# Minibinder variants against translation initiation factor IF-3

The target is translation initiation factor IF-3.

Target sequence: MPLGDCNISTPDNKQNRKNQEIRVPRVRVIGSDGEMVGVLSRDEALAKAEEEGLDLVEIQPQADPPVCKIMDFGKFKFEQQKKANEAKKKTKQVEIKELKFRPVTDEGDYQIKLRNMRRFLEEGDKVKVNIRFRGREMSHQELGREMAARIEADLGDDIVIESRPRLEGRQMVMMIAPKKKV

Starting binder sequence: HNGMSEEERREQIELESASLIFQIDQLTEALERIQKADYQGVSVEDIDKIRRTRNRLADRLVELVGILQ

Modelled complex:
Amino acid sequence: MPLGDCNISTPDNKQNRKNQEIRVPRVRVIGSDGEMVGVLSRDEALAKAEEEGLDLVEIQPQADPPVCKIMDFGKFKFEQQKKANEAKKKTKQVEIKELKFRPVTDEGDYQIKLRNMRRFLEEGDKVKVNIRFRGREMSHQELGREMAARIEADLGDDIVIESRPRLEGRQMVMMIAPKKKV
Amino acid sequence: HNGMSEEERREQIELESASLIFQIDQLTEALERIQKADYQGVSVEDIDKIRRTRNRLADRLVELVGILQ
């Protein structure tokens, strides 16, 4: 395995290609500005890239048809470390933990869930609160809003409400994130 | 496949890196759309799967770019 890439699984047919190396008859083309151009013949796609003075780069060779992007590959090679760093920063994301409540929840059960929410938020995770109504509880939606307000108050000032409580069918949903400084 | 020149191997890494960056950006946009929709119709498991996939791609990207340095 050249270049120490023990991740190469084979076969060579799955390597990414550019320009004349692309041999499939049709490709899905994304323009240089990121807009979808559509499905074009290989020759049409190559011509479009050449018209702009750019490269046709196969970014999803396994798609059907393969997906290609028109881009300045020479400039990309020069900037690729910066682009990789930017992309990596986007992946420093936290998990989302869902907790389910009823509009009326036993105090013991509530305290257990509150402690779990605090732990998740302290670890940097987001919490999705799902208050589920069943049967006649739907006629008492104010209880769900009251539960959501209680949860917000009990979690305190170290949180941010990313999504205010909203009724979605028979569920009231709220999204909570930790309020952490850099 | 040791039949490739060093320059060909570097270029293949660069092509794969471009592909990974595009895929990471697409998954990021998907997560942003989900957030803007107040997470309607999307399970926590599905969101977590998208995040894990993006993390795996980012790990691969860092590995590949590190080889070029």

All structures and binding outcomes described here are computed predictions, not measurements.

## Helix 1 and the target surface around F73

The first replacement is L15Q, in the binder's helix 1, where the leucine rests against target N16, R17, K18 and F73. The variant scores far below the starting design, which remains the current lead. No reliable binding pose emerges, so the glutamine's contacts are unknown. A polar amide is probably a poor substitute for leucine against an aromatic ring and the nonpolar parts of the neighbouring loop.

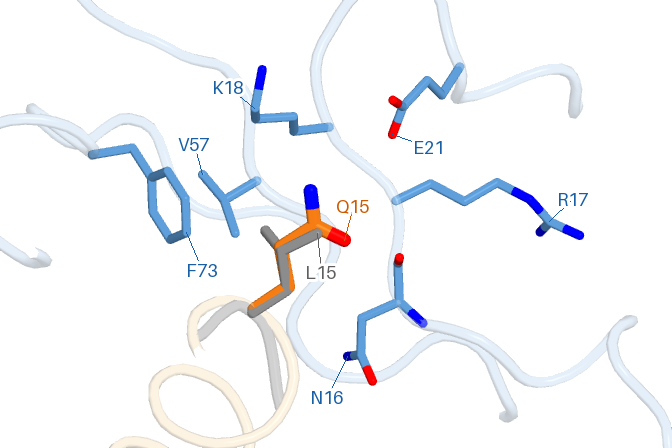
L15Q is laid onto the earlier design's pose near target N16, R17, K18 and F73, with the old side chain in gray, the new one in orange and target residues in blue. Throughout, dashed lines are the polar contacts of just the one model drawn; only those that persist from model to model count as bonds in the text.

E6P places a proline near the beginning of helix 1, where the glutamate has no consistent contact with the target. This variant scores about level with the current lead and is not kept. The pose shifts, but the proline finds no regular partner either. Helices often tolerate proline in their first turn, which may explain the lack of effect.

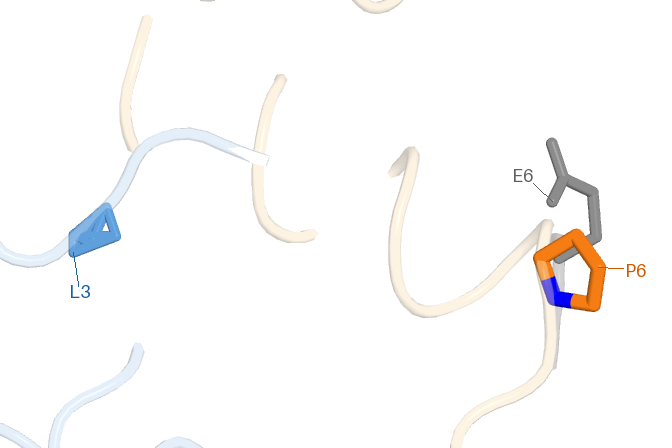
Binder replacement E6P is shown with target L3.

F22S removes an aromatic ring from helix 1 that lies against target I30, I59 and Q60. The result is roughly a tie, and the current lead keeps F22. Serine makes no lasting contact, and the binder adopts a different pose. That rearrangement may offset the lost packing, so the tie does not show that the ring is idle in the original pose.

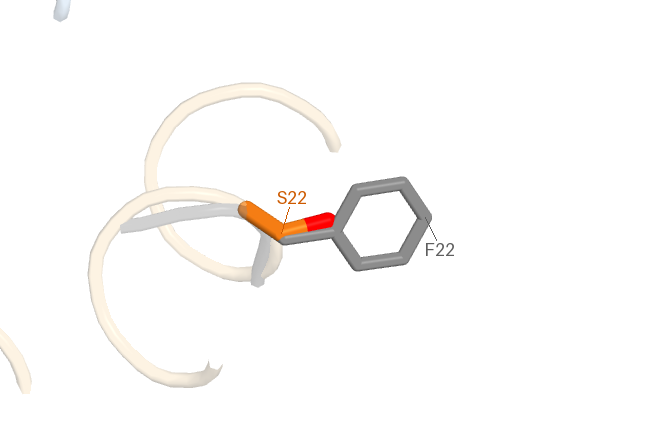
F22S is shown with the old binder laid onto the new pose and no target residue close enough to be drawn.

R10F exchanges a charged helix 1 residue, which has no stable partner on the target, for an aromatic one. It scores below the current lead and is dropped. The binder's placement becomes uncertain, and the contacts do not explain the loss. One possibility is that the arginine supports its own helix by pairing with nearby binder glutamates.

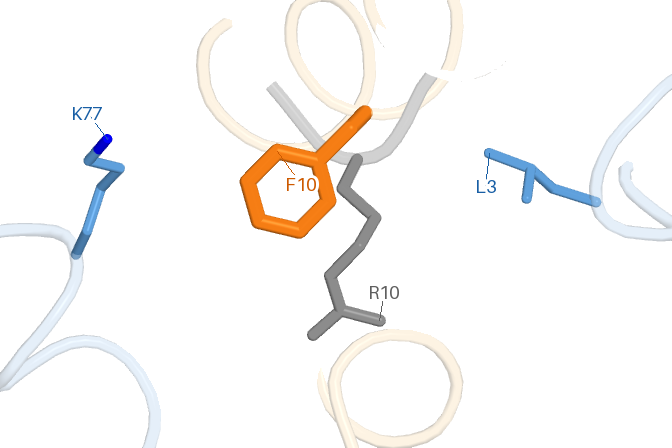
R10F is overlaid on the earlier design's pose with target L3 and K77.

## Both helices, facing target N16, I59 and F76 to A84

Q12M+L61I changes one residue in each binder helix. Q12 in helix 1 forms a hydrogen bond to the backbone of target N16, while L61 in helix 2 leans on target A84. The pair scores below the current lead, and neither replacement is retained. There is no dependable pose to inspect. Methionine cannot reproduce the amide's hydrogen bond, and isoleucine branches closer to the backbone than leucine, so either could be responsible.

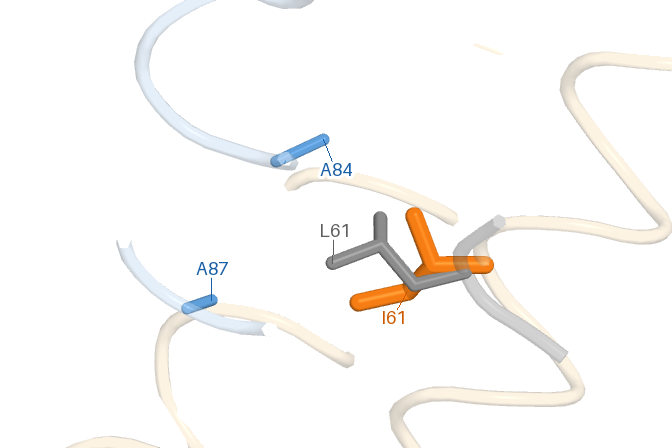
L61I, from the Q12M+L61I variant, is laid onto the earlier design's pose beside target A84 and A87.

L15F puts an aromatic ring in place of the helix 1 leucine that meets target N16, R17, K18 and F73. The variant scores far below the current lead, so leucine stays. The prediction fails to settle on a pose. Taken with L15Q, this suggests that hydrophobicity alone is not enough and that the site also selects for leucine's size and shape.

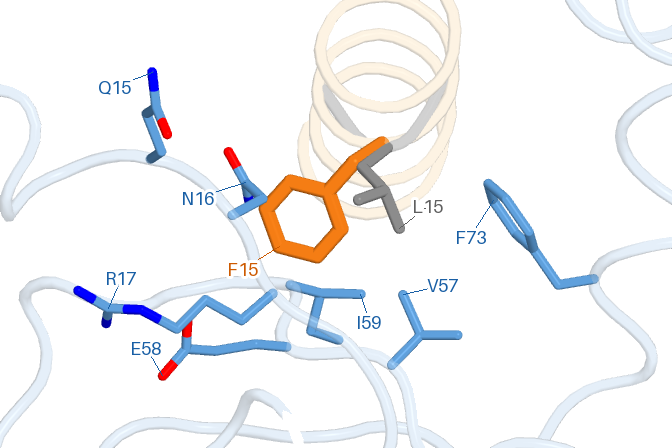
L15F is placed on the earlier design's pose among target N16, R17, V57, I59 and F73.

In S19L, the outgoing helix 1 serine touches target I59 and forms a hydrogen bond to its backbone. This variant scores far below the current lead and is set aside. Its pose is too uncertain for contacts to be assigned. Leucine lacks the hydroxyl needed for that bond, and its bulk probably prevents such a close approach to the target's strand.

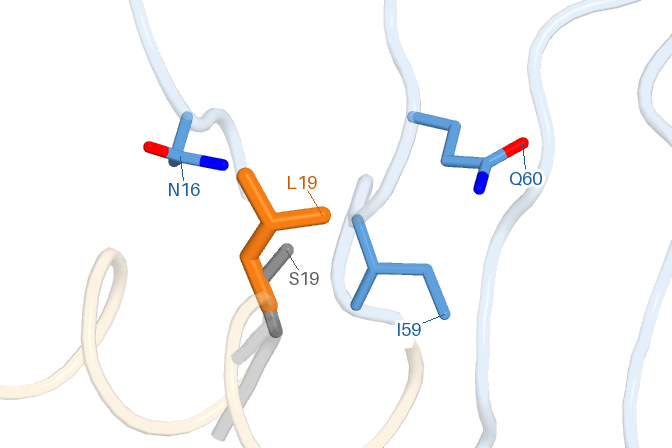
Binder replacement S19L appears with target N16, I59 and Q60.

L61Q introduces an amide where the helix 2 leucine covers target A84. It scores far below the current lead, which keeps L61. No well-defined complex is predicted. An alanine methyl group offers glutamine no hydrogen bond partner, so the likely cost is the loss of a nonpolar contact. The smaller drop with Q12M+L61I, which keeps this position hydrophobic, fits that reading.

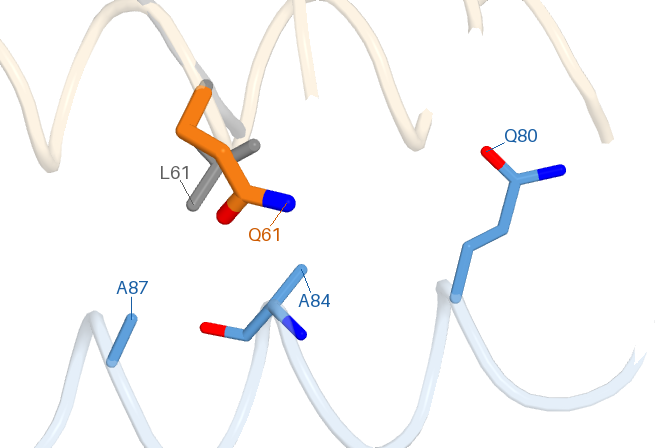
L61Q is superimposed on the earlier design's pose with target Q80, A84 and A87.

R9V+S17F alters two sites in helix 1. R9 has no persistent contact with the target, whereas S17 sits against target F76. Together the replacements score far below the current lead and are discarded. The binder cannot be placed with confidence. Phenylalanine may be too large for the space beside target F76, and valine may destabilize the helix, but this variant cannot separate the two effects.

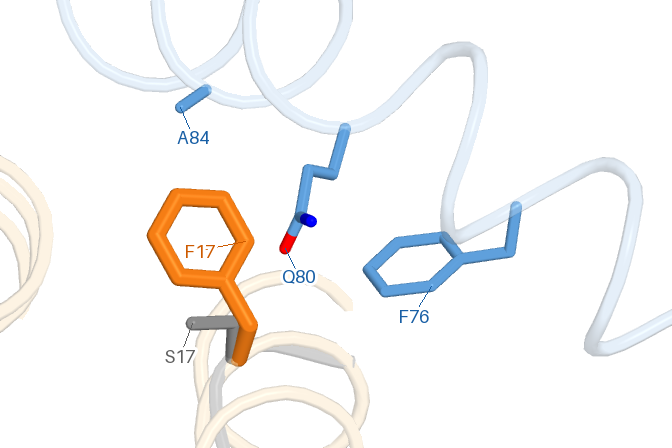
S17F, from the R9V+S17F variant, is laid onto the earlier design's pose near target F76, Q80 and A84.

## Along the target from Q80 to I96

T28E lengthens a helix 1 side chain that only grazes target K90, and gives it a negative charge. The variant scores above the current lead and takes its place. E28 forms a salt bridge with target K90. The pose shifts as well: binder D25 gives up its own salt bridge to that lysine, and binder I24 loses contact with target A87. Since one bridge replaces another, the gain plausibly comes from a better placed charge pair or from the adjusted pose.

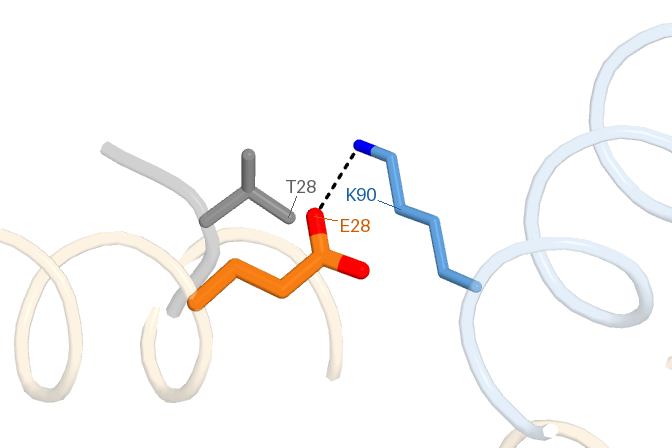
Binder replacement T28E is shown with target K90.

A58Q+V65T makes two helix 2 positions more polar. In the current lead, A58 lies against target A87, and V65 nestles among target Q80, Q81 and A84. The combination scores far below that design and is not carried forward. It yields no trustworthy pose. Glutamine may crowd the close alanine-to-alanine contact, while threonine puts a hydroxyl where valine has a methyl group. Either or both could account for the drop.

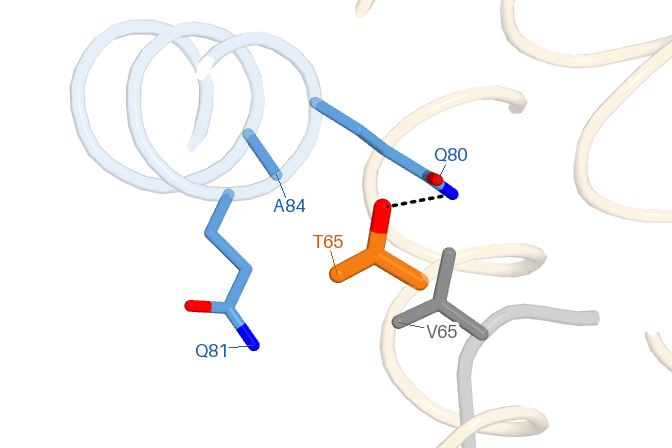
V65T, from the A58Q+V65T variant, appears with target Q80, Q81 and A84.

D48N neutralizes a helix 2 aspartate that has no regular contact with the target. This variant scores above the current lead, and D48N is carried forward with T28E. In a shifted pose, N48 lies against target E95 and I96 and forms a hydrogen bond to the I96 backbone. Binder V44 also picks up contact with target I96, and binder Y39 gains a hydrogen bond to target E162 and contact with target M175. The likely explanation is that asparagine avoids repulsion from target E95 and can donate a hydrogen bond, which a charged aspartate side chain cannot.

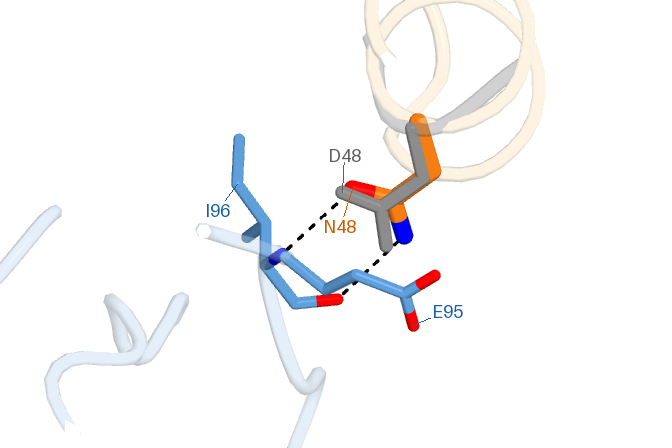
D48N is shown beside target E95 and I96, with the old binder laid onto the new pose.

## The patches around target F73, R166 and V94

L15R brings a positive charge to the helix 1 position where leucine contacts target N16, R17, K18 and F73. The variant scores far below the current lead and is rejected. Arginine still reaches target F73, but its charge sits near that of target K18. Binder E11 also moves away from the like-charged target E21, with no evident rescue. Repulsion probably adds to the problem suggested by glutamine and phenylalanine, namely that this site suits a medium-sized aliphatic side chain.

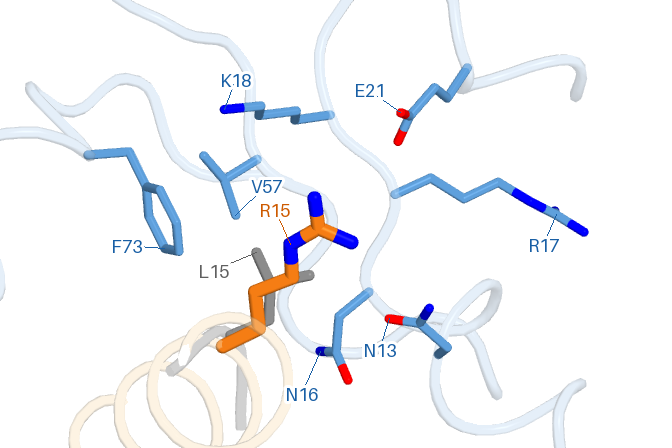
Binder replacement L15R is shown among target N16, R17, K18, E21 and F73.

E14S+Q40M combines a change in helix 1 with one in the loop between the helices. Beforehand, E14 rests on target F73 and K77, and Q40 on target R166. The pair scores above the current lead, and both replacements are kept. S14 preserves the glutamate's contacts and adds a hydrogen bond to target Q80, while M40 stays against target R166. Binder E11 gains contact with target F73 and a salt bridge with target K77. The smaller serine may let helix 1 settle more closely, but neither replacement is tested alone, so the credit belongs to the pair.

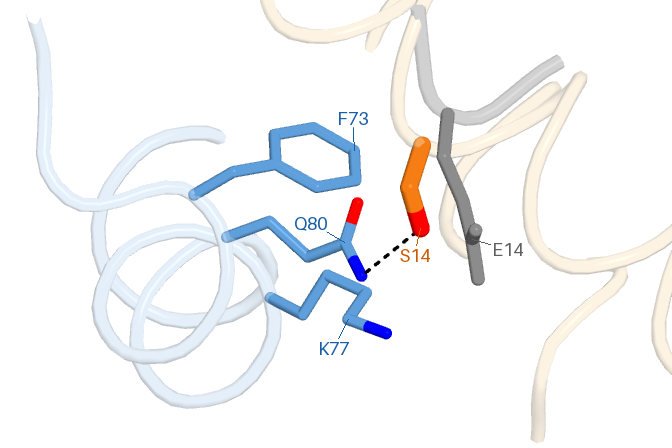
E14S, from the E14S+Q40M variant, appears with target F73, K77 and Q80.

E16T replaces a helix 1 glutamate that just brushes target N16. It scores about the same as the current lead, which retains E16. Threonine makes equally marginal contact with that asparagine, suggesting that the glutamate's charge and length contribute little to the interface.

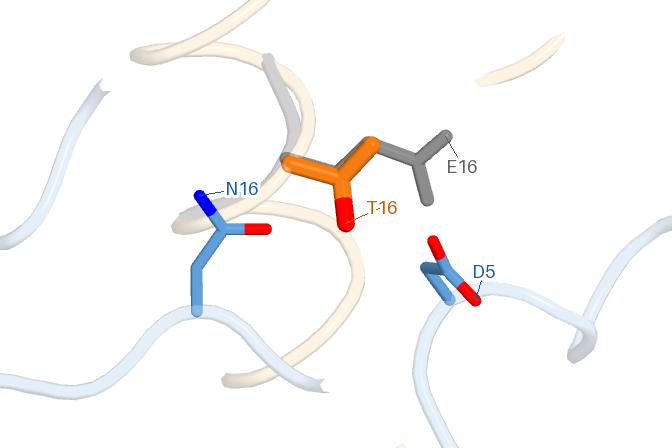
Binder replacement E16T is shown with target D5 and N16.

R51I changes a helix 2 arginine that lies along target V94, with its charge near the similarly positive target K126. The variant scores below the current lead, so R51 stays. Isoleucine keeps the contact with target V94 and removes the like-charge pairing, but binder N55 loses its hydrogen bond to the backbone of target K92. A shorter, branched side chain may seat the helix differently against this target loop, at a cost that outweighs any electrostatic relief.

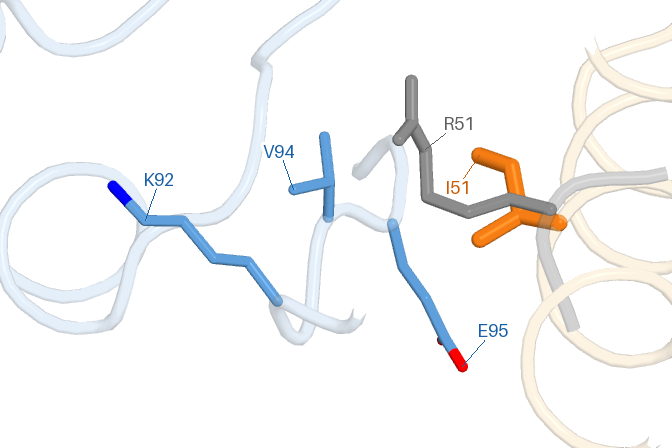
Binder replacement R51I appears alongside target K92, V94 and E95.

S14G+E16A trims two helix 1 side chains. S14 touches target F73 and K77 and forms a hydrogen bond with target Q80, while E16 only skims target N16. This variant scores below the current lead and is not adopted. G14 has only faint contact with target F73, F76 and Q80, A16 remains peripheral, and binder A18 gains a contact with target M71. Because E16T changes little, glycine is the likelier cause, through lost contacts and a more flexible helix, although its effect is not isolated.

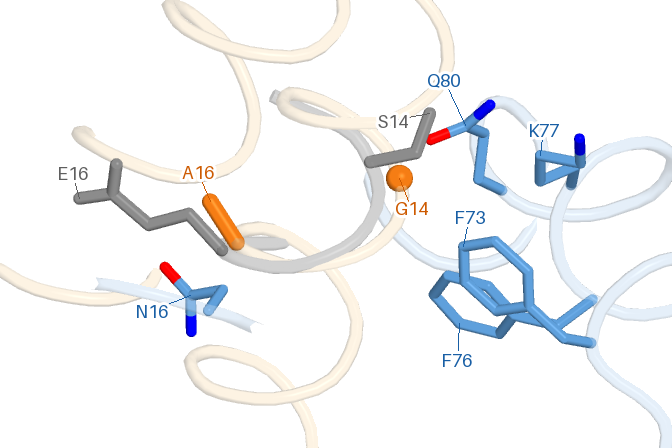
S14G+E16A is shown with target N16, F73, F76, K77 and Q80.

S14N substitutes an amide for the helix 1 serine that meets target F73, K77 and Q80. It scores far below the current lead, and serine is retained. Asparagine keeps the same partners, including the hydrogen bond to target Q80, and binder S17 gains a bond to that glutamine too. Binder E11, however, loses contact with target F73 and moves away from target E21. These changes do not readily explain so large a drop. Asparagine's greater bulk and modest helix propensity may both play a part.

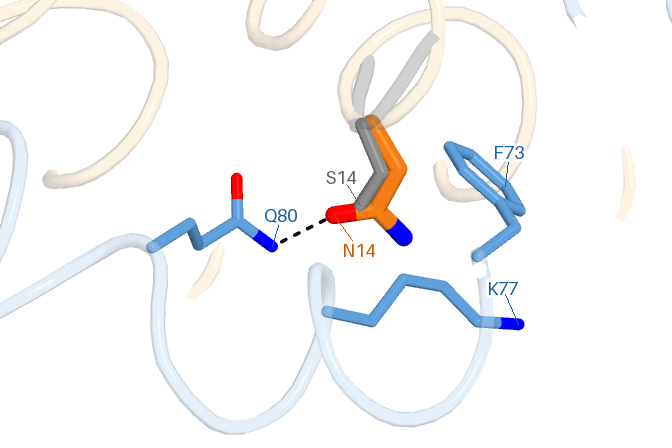
Binder replacement S14N appears with target F73, K77 and Q80.

## The whole interface

The best design overall carries E14S+T28E+Q40M+D48N. It scores far above the starting design, and its interface is predicted with confidence.

Final binder sequence: HNGMSEEERREQISLESASLIFQIDQLEEALERIQKADYMGVSVEDINKIRRTRNRLADRLVELVGILQ

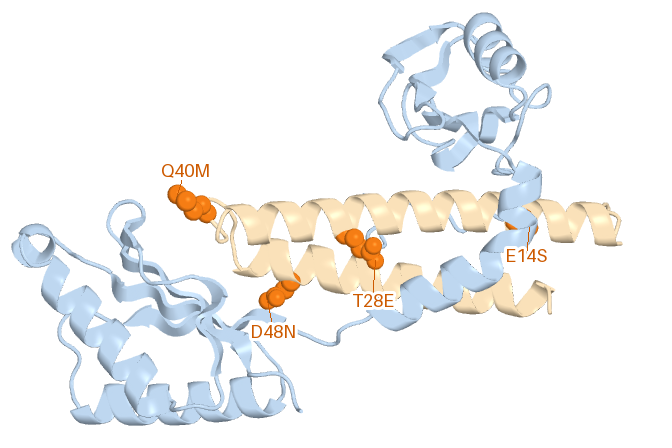
The whole final complex is shown with the target in pale blue, the binder in pale orange and the side chains that differ from the start as orange spheres.

## What IF-3 wants from a binder

On helix 1, the predictions favor a leucine with small side chains nearby. Binder L15, against target N16, K18 and F73, is the clearest requirement, since polar, aromatic and positive substitutes all score far below it. Serine is preferred to leucine at position 19, where it bonds to the backbone of target I59. Serine also suits position 14, beside target F73, K77 and Q80, where asparagine and probably glycine are best avoided. A small residue seems appropriate at position 17, against target F76, though that evidence comes from a double replacement. Farther along, glutamate at position 28 is favored as the partner for target K90.

On helix 2, the predictions favor polar side chains that bond to the target's backbone, notably a neutral N48 beside target E95 and I96 in place of an acid. Binder R51 is preferred to isoleucine, possibly because it helps maintain the bond from binder N55 to target K92. Toward the end of the helix, nonpolar A58, L61 and V65 cover the target's helix around A84 and A87. Added polarity is disfavored there, as seen for position 61 alone and for positions 58 and 65 together.

In the binder's loop, Y39 meets target E162 and M175, and M40 meets target R166, although their separate contributions are untested. Positions 6, 16 and 22 tolerate the single replacements tried, the last with a different pose. Across the interface, the predictions favor keeping close contacts free of extra bulk, nonpolar patches free of polar groups, and new positive charge away from target K18.